Engineer: A methionine on one of the target's helices lies among the greasy and charged side chains that our minibinder covers. The target is a YlbF family regulator from Clostridia.

Its sequence is: MNYDALRALEQSLRDSREVLEYKRLKELVEENETTRALIKEHKRLQMLVQMSSMAGQRVPEEEMQRFQQISSLLYAGTDTSRYLVAEMRLQQVMADIYNAINQASGLSLELPGLS

The starting binder is: MSELVRELREQFAALTDPRHATGPIVWIVAYDALQGLFNLLIREGEDSPDVRELRRLGAAFYERARRDPSRSSADVRAEGRRFLDEMDRILARR

Predicted structure:
Amino acid sequence: MNYDALRALEQSLRDSREVLEYKRLKELVEENETTRALIKEHKRLQMLVQMSSMAGQRVPEEEMQRFQQISSLLYAGTDTSRYLVAEMRLQQVMADIYNAINQASGLSLELPGLS
Amino acid sequence: MSELVRELREQFAALTDPRHATGPIVWIVAYDALQGLFNLLIREGEDSPDVRELRRLGAAFYERARRDPSRSSADVRAEGRRFLDEMDRILARR
């Protein structure tokens, strides 16, 4: 296996608008401890919803309400809303890379967010 | 429509595009995009019937997409496209 292509992909990601914007906004919004805590809880709830969906289980209504409340708080701020949008864009890029790797190898990687 | 709302629409629209990956990660991104869209529209507009309708339609779409594991990616994309068309129609009325 020639790993030069892997190094090229790594550099392309590091230099991409998606990664640069995400890193800039993450650093900006996480200067506030309350915002950092809300972002961590938002991510925990995203994972809970994802895992429940994979298991064919419903998320408890209270957890869905909490997810919606935290989303409302984060989208009320200009910088935090821009951060969430940048994160979502980068998540799509990563999903496309994972899919391309799975298709090229024929291996189904067991990662969060199975296709 | 503000730039963030446009970007969130495009993030959701990626779910409808077969050139992009699908799966639980994309579905979480699509759900977050809908939540962001609702929250930004409320922030920009007020208690609007159009925003309430979009919230109801988006919630229904998400519930259908996540509850039926037998649904194919093509079925989910087609439903997502119908929701996107309806969203654009409602937003054009404003």
């Amino acid at each position: 296996m020639n790993y030069d292509a892997l190094r090229a992909l790594e550099q392309s990601l590091r230099d991409s608008r998606e990664v640069l914007e995400y890193k800039r906004l993450k650093e900006l919004v996480e200067e506030n401890e309350t915002t950092r805590a809300l972002i961590k809880e938002h991510k925990r709830l995203q994972m809970l919803v994802q895992m429940s969906s994979m298991a064919g289980q419903r998320v408890p209504e209270e957890e869905m309400q909490r997810f919606q409340q935290i989303s409302s708080l984060l989208y009320a701020g200009t910088d935090t809303s821009r951060y969430l949008v940048a994160e979502m864009r980068l998540q799509q890029v990563m999903a496309d890379i994972y899919n391309a790797i799975n298709q090229a190898s024929g291996l189904s990687l067991e990662l969060p967010g199975l296709s | 429509m503000s730039e963030l709302v446009r970007e969130l629409r495009e993030q959701f629209a990626a779910l409808t595009d077969p050139r992009h990956a699908t799966g639980p990660i994309v579905w979480i991104v699509a759900y977050d995009a809908l939540q962001g869209l609702f929250n930004l529209l409320i922030r920009e507009g007020e208690d609007s019937p159009d925003v309430r309708e979009l919230r109801r339609l988006g919630a229904a779409f998400y519930e259908r997409a996540r509850r039926d594991p037998s649904r194919s990616s093509a079925d989910v994309r087609a439903e997502g496209r119908r929701f996107l068309d309806e969203m654009d129609r409602i937003l054009a009325r404003r």

Analyst: That is target Met88, touched by binder Leu8, Val29 and Asp32. Every structure and binding effect here comes from computation, not measurement.

Engineer: In the first step, is Glu7→Asp predicted to weaken binding? Binder Glu7, in helix 1, rests on target Val85 and forms a salt bridge with Arg89.

Analyst: No, predicted binding looks unaffected. Asp7 leaves Val85 but keeps the bridge, so the charge may matter more than the length. The starting design remains the running best.

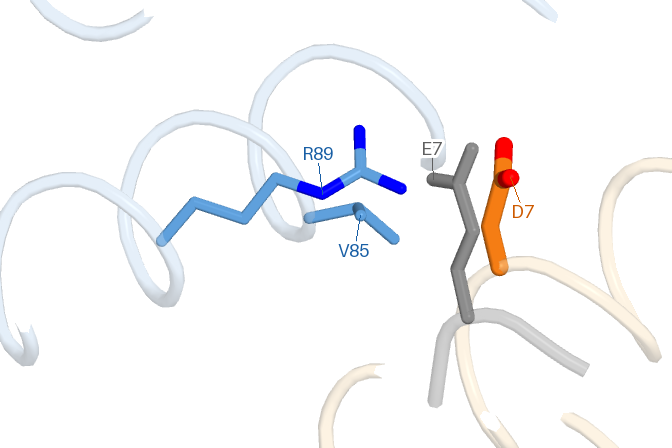
Glu7→Asp beside target Val85 and Arg89, with the old side chain gray, the new one orange and target residues blue. These views use one predicted model apiece and draw its polar contacts as dashes; the description keeps to bonds found in a majority of the models.

Engineer: Binder Arg43, in helix 2, hydrogen-bonds to the backbone of target Tyr75 and Ala76, while Glu63, in helix 3, grazes target Arg58. Would Arg43→Leu with Glu63→Trp be expected to raise or lower binding?

Analyst: Neither; it would likely stay about level. Leu43 lies against Ala76 without the hydrogen bonds, and Trp63 only brushes target Ser53 and Val59. New packing by binder Pro24 and Ile25 may compensate. Neither substitution is kept.

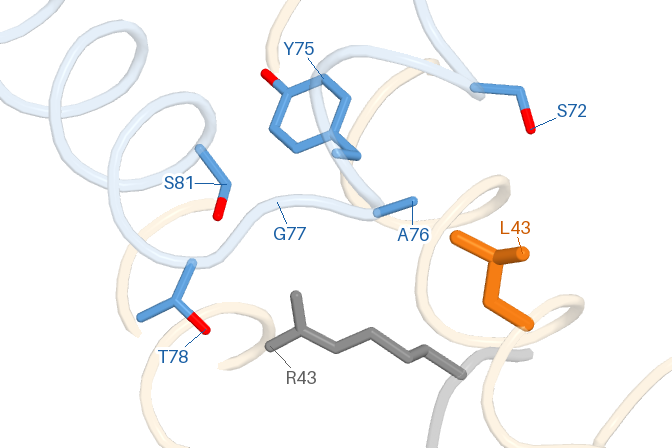
Arg43→Leu near target Tyr75, Ala76 and Ser81.

Engineer: Are His20→Thr and Arg66→Met likely to strengthen binding? The binder's loop residue His20 touches target Gln92 and hydrogen-bonds to Asp96; Arg66, in helix 3, skims target Ser53 and Gln57 through Val59.

Analyst: No, they probably weaken it. Thr20 hardly reaches Gln92, Met66 just brushes Ser53, and binder Ala21 also loses its backbone bond to Asp96. The loosened loop is a plausible cause, though either substitution could contribute.

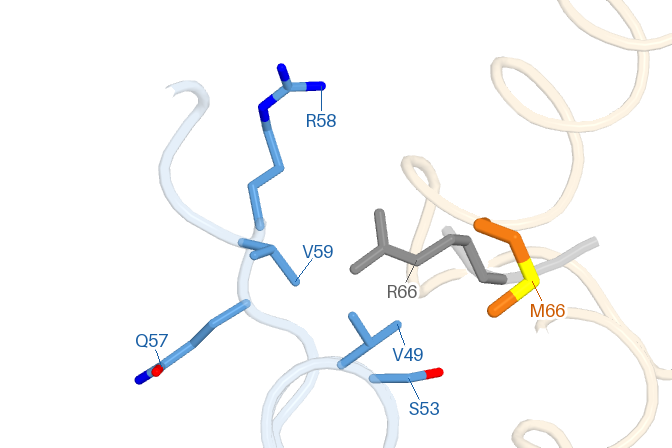
Arg66→Met near target Ser53, Gln57, Arg58 and Val59.

Engineer: Binder Ala21 also sits against target Ala95 and Asn99. Is the Ala21→Ile variant predicted to bind worse than the running best?

Analyst: Yes, it is predicted to be worse, and no reliable pose emerges. A branched side chain may not fit where the loop lies so close to the target.

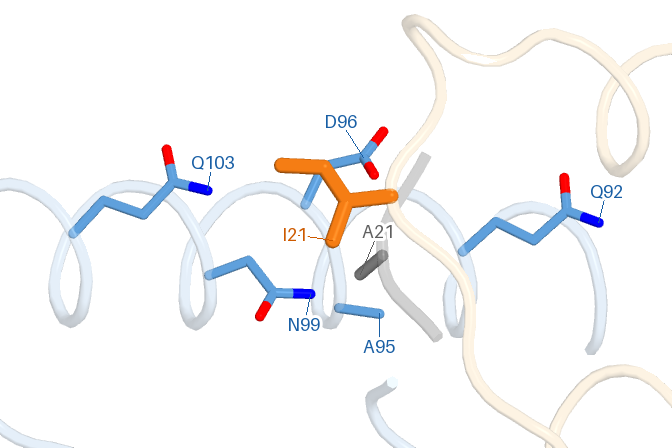
Ala21→Ile near target Ala95, Asp96 and Asn99.

Engineer: How does Ala33→Lys affect recognition? Binder Ala33, in helix 2, makes only glancing contact with target Met88.

Analyst: Predicted recognition suffers badly, and the binder's placement becomes uncertain. Lysine probably needs more room than is available, and burying its charge would add to the cost.

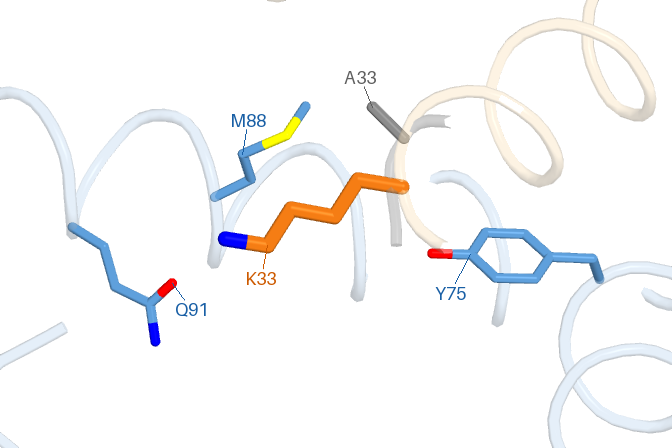
Ala33→Lys near target Tyr75, Met88 and Gln91.

Engineer: Next door, binder Asp32 leans on target Phe67 and Met88. Is Asp32→Ala predicted to weaken binding?

Analyst: Yes, it is, with no dependable pose. Alanine may be too short to fill the space between those side chains.

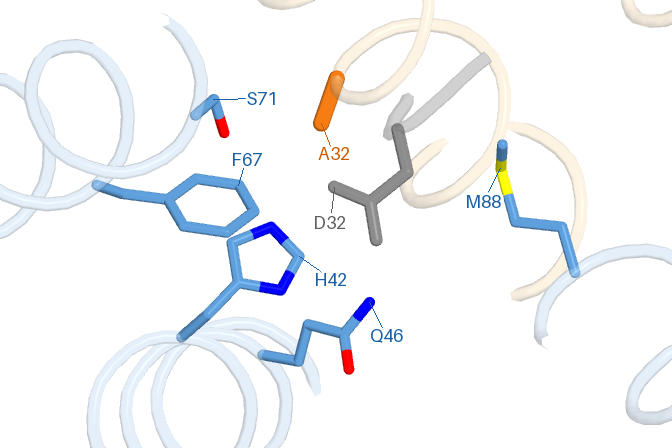
Asp32→Ala, laid onto the earlier design's pose, near target Phe67, Ser71 and Met88.

Engineer: Binder Gln35, on the same helix, lightly touches target Gln68 and Ser71. Would Gln35→Ala be expected to raise or lower binding?

Analyst: Lower it, most likely. The modelled complex is uncertain, and such faint original contacts do not explain the loss.

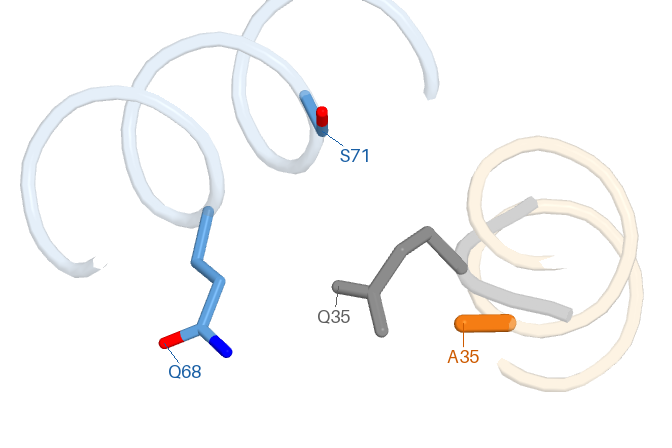
Gln35→Ala beside target Gln68 and Ser71.

Engineer: Back at binder Ala33, on the fringe of target Met88, is Ala33→Met likely to strengthen binding?

Analyst: No, it probably weakens it, though less than lysine does. No clear pose results. Methionine is uncharged, so size seems to be part of the trouble.

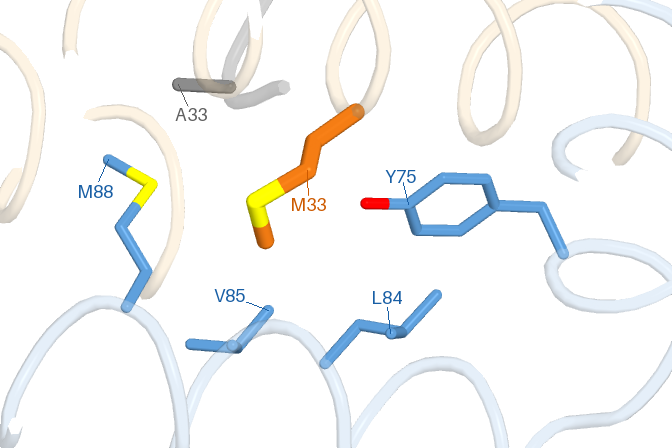
Ala33→Met near target Tyr75, Val85 and Met88.

Engineer: Is Asp32→Tyr, at the binder position against target Phe67 and Met88, predicted to bind worse than the running best?

Analyst: No, it is predicted to be about equivalent. Tyr32 keeps those partners and hydrogen-bonds to target Gln50 and the Gln46 backbone. This spot apparently accepts bulk better than trimming, but the added bonds bring no evident gain, so Asp32 stays.

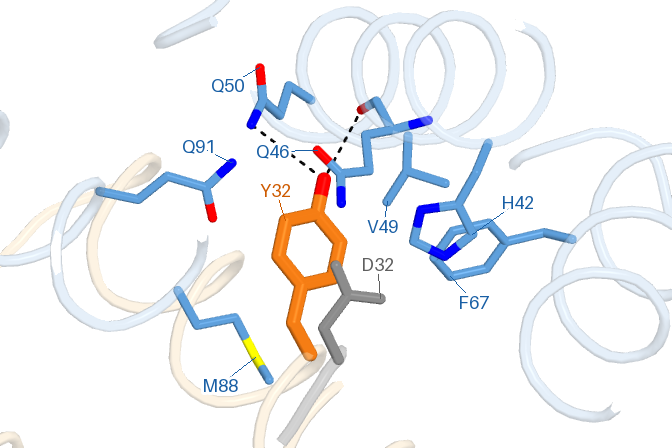
Asp32→Tyr among target Gln46, Gln50, Phe67 and Met88.

Engineer: What do Leu8→Phe, Tyr31→Phe, Gln35→Leu and Tyr62→Phe together do to recognition? Binder Leu8 touches target Val85 and Met88; Tyr31 touches Met64 and Phe67 and hydrogen-bonds to Gln68. Gln35 grazes Gln68 and Ser71, and Tyr62, in helix 3, grazes Val49 and Met64.

Analyst: Predicted recognition suffers, leaving no trustworthy pose. Removing the polar groups near Gln68 or crowding Met88 could be responsible, but the substitutions cannot be separated.

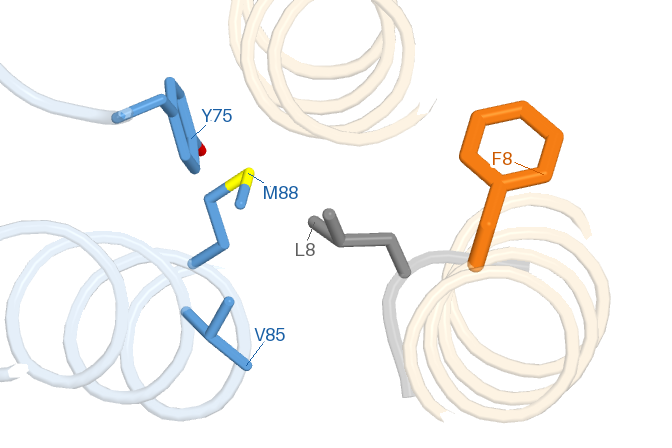
Leu8→Phe, laid onto the earlier design's pose, near target Tyr75, Val85 and Met88.

Engineer: Are His20→Glu, Thr22→Ser, Tyr62→Thr and Arg66→Gln predicted to weaken binding? Binder His20 bonds to target Asp96 and Thr22 brushes Ser115, while Tyr62 and Arg66 lightly touch the region from Val49 to Met64.

Analyst: Yes, they are, and the pose is unresolved. Glu20 would put a negative charge beside Asp96, a possible cause that this combination does not isolate.

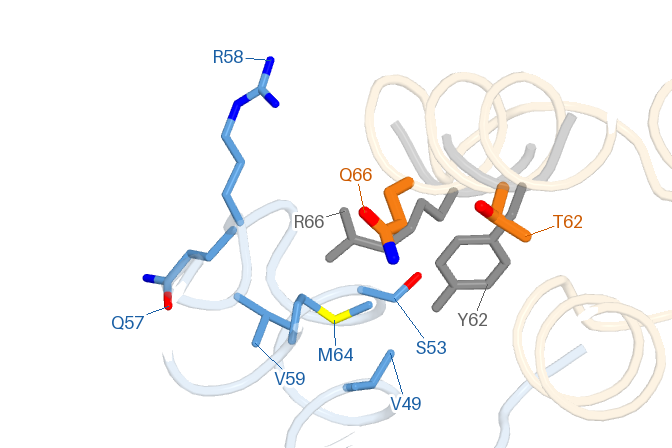
Arg66→Gln and Tyr62→Thr, laid onto the earlier design's pose, near target Val49, Arg58 and Met64.

Engineer: Binder Gln11, in helix 1, lies along target Arg89. Would Gln11→Leu be expected to raise or lower binding?

Analyst: Neither, most likely. Leu11 reaches Met88 while binder Leu8 lets go of it, which looks like an even trade. The starting design is still the running best.

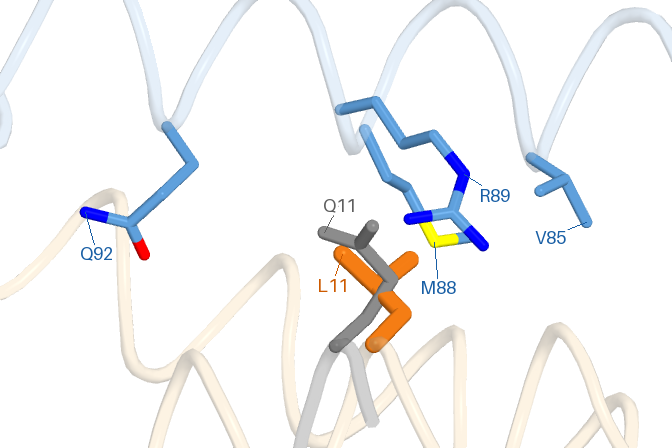
Gln11→Leu near target Val85, Met88 and Arg89.

Engineer: Binder Leu37, in helix 2, has no consistent contact with the target. Is Leu37→Ile likely to strengthen binding?

Analyst: Yes, likely, and this becomes the running best. Ile37 makes no consistent contact either, so the interface offers no explanation; it might alter the binder's own packing.

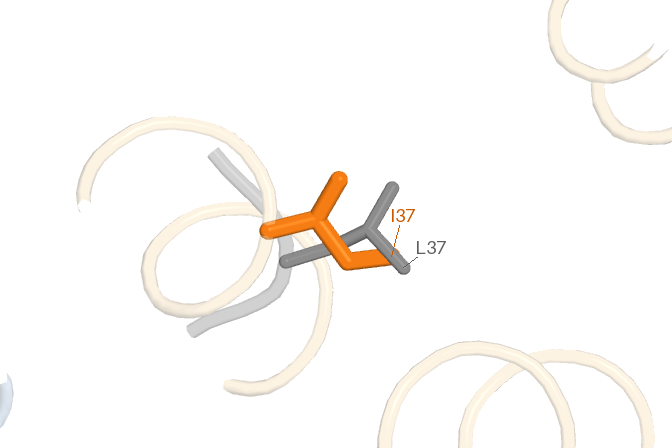
Leu37→Ile, with no target residue close enough to be drawn.

Engineer: In this design, binder Ala33 rests on target Met88. Is the Ala33→Phe variant predicted to bind worse?

Analyst: Yes, it is predicted to be far worse, with no credible pose. Lysine, methionine and phenylalanine differ in chemistry but all exceed alanine in size, which suggests a tight space.

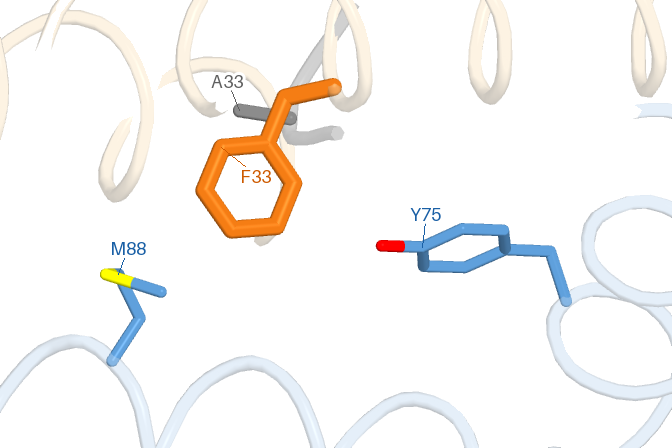
Ala33→Phe beside target Tyr75 and Met88.

Engineer: How do Leu40→Ala and Ser73→Asn affect recognition? Binder Leu40, in helix 2, skims target Tyr75, and Ser73, in helix 4, has no lasting target contact.

Analyst: Predicted recognition suffers. Ala40 loses touch with the target, and Asn73 only grazes Ser115. Binder Asp32 gains contacts, but Leu8, His20 and Pro24 lose packing, perhaps because the binder sits differently. Neither substitution can be blamed alone, and both are dropped.

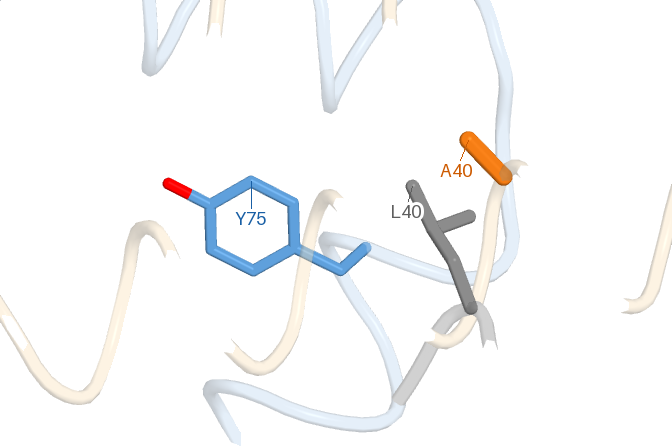
Leu40→Ala beside target Tyr75.

Engineer: In helix 2, binder Ile25 touches target Gln50 and Leu114, and Gly36 just reaches Tyr75. Are Ile25→Ala and Gly36→Ala predicted to weaken binding?

Analyst: No, they are predicted to strengthen it greatly, giving a new running best. The pose shifts: Ala25 settles on target Val49 and Gln50, and Ala36 on Tyr75. Binder Val29 and Asp32 gain packing on Phe67, while Leu4 and Leu8 lose their target contacts. Less bulk at 25 may let the helix reseat, and alanine at 36 may both steady it and meet the ring. The pair shares the credit.

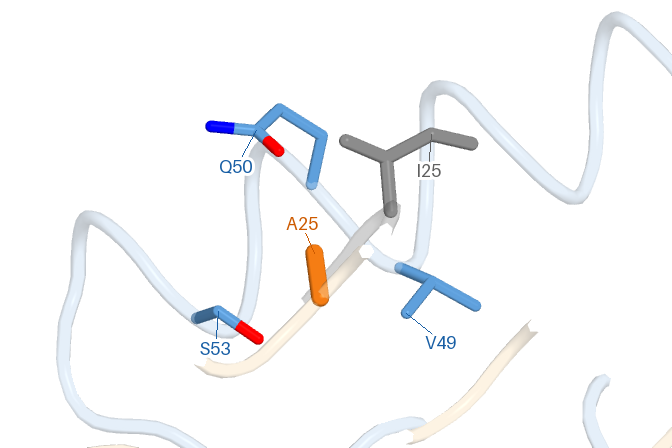
Ile25→Ala near target Val49, Gln50 and Ser53, with the old binder laid onto the new pose.

Engineer: Would Glu7→Asp, Val26→Arg, Val29→Ile and Ser70→Lys be expected to raise or lower binding? Binder Glu7 now bridges to target Arg82 and Arg89. In helix 2, Val26 has no stable contact and Val29 touches Phe67; the loop residue Ser70 brushes target Gly56.

Analyst: Raise it, most likely, so all are kept. Arg26 hydrogen-bonds to target Gln92 and touches Ser115, Ile29 spans Gln46 and Phe67, and Lys70 lies on Gly56. Asp7 touches Val85 and holds Arg89, while binder Glu3 takes over Arg82. The longer side chains plausibly help by reaching more surface. Glu7→Asp alone looks neutral in the starting design, but nothing is isolated here.

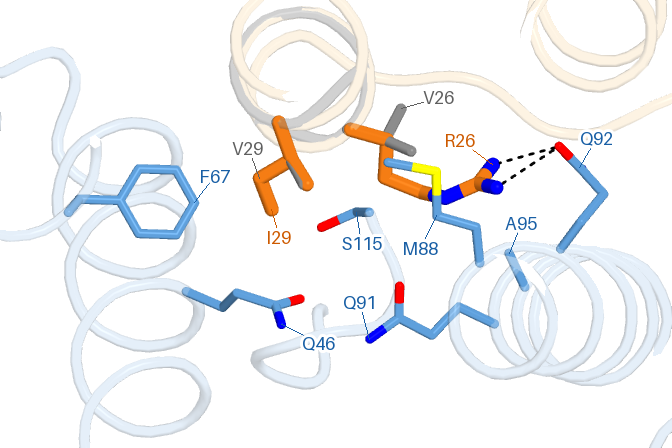
Val26→Arg and Val29→Ile near target Gln46, Phe67, Gln92 and Ser115.

Engineer: Which design is best overall, and what does this target want?

Analyst: This last one, which has a confidently modelled interface and is predicted to bind far better than the start: MSELVRDLREQFAALTDPRHATGPARWIIAYDALQAIFNLLIREGEDSPDVRELRRLGAAFYERARRDPKRSSADVRAEGRRFLDEMDRILARR

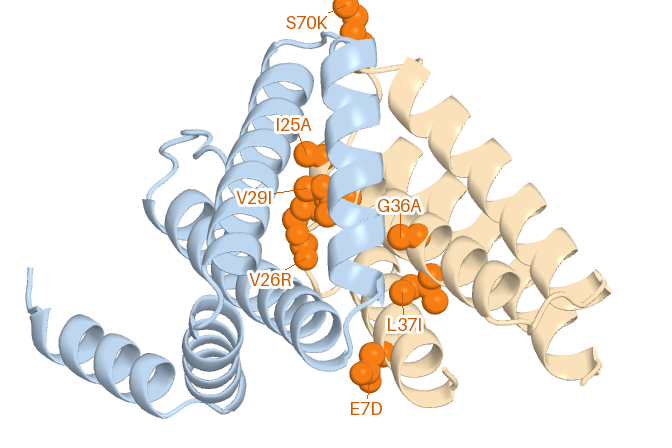
The whole final complex, with the target pale blue, the binder pale orange and side chains that differ from the start as orange spheres.

Analyst: The predictions favor a close-fitting helix 2, with alanine at binder 25 against target Val49 and Gln50, and at 33 and 36 against Tyr75. Ile37 also meets Tyr75 in the final pose. Target Phe67 is covered by hydrophobic Ile29 and by Asp32, a position that also tolerates tyrosine.

Around that center, they favor acidic residues on helix 1 facing target Arg82 and Arg89, and hydrogen bonds from binder His20, Arg26 and the Ala21 backbone to target Gln92 and Asp96. Several of these choices appear only in combination, so their separate worth is uncertain. The predictions argue against enlarging binder Ala21 or especially Ala33, and against trimming Asp32 or Gln35 to alanine.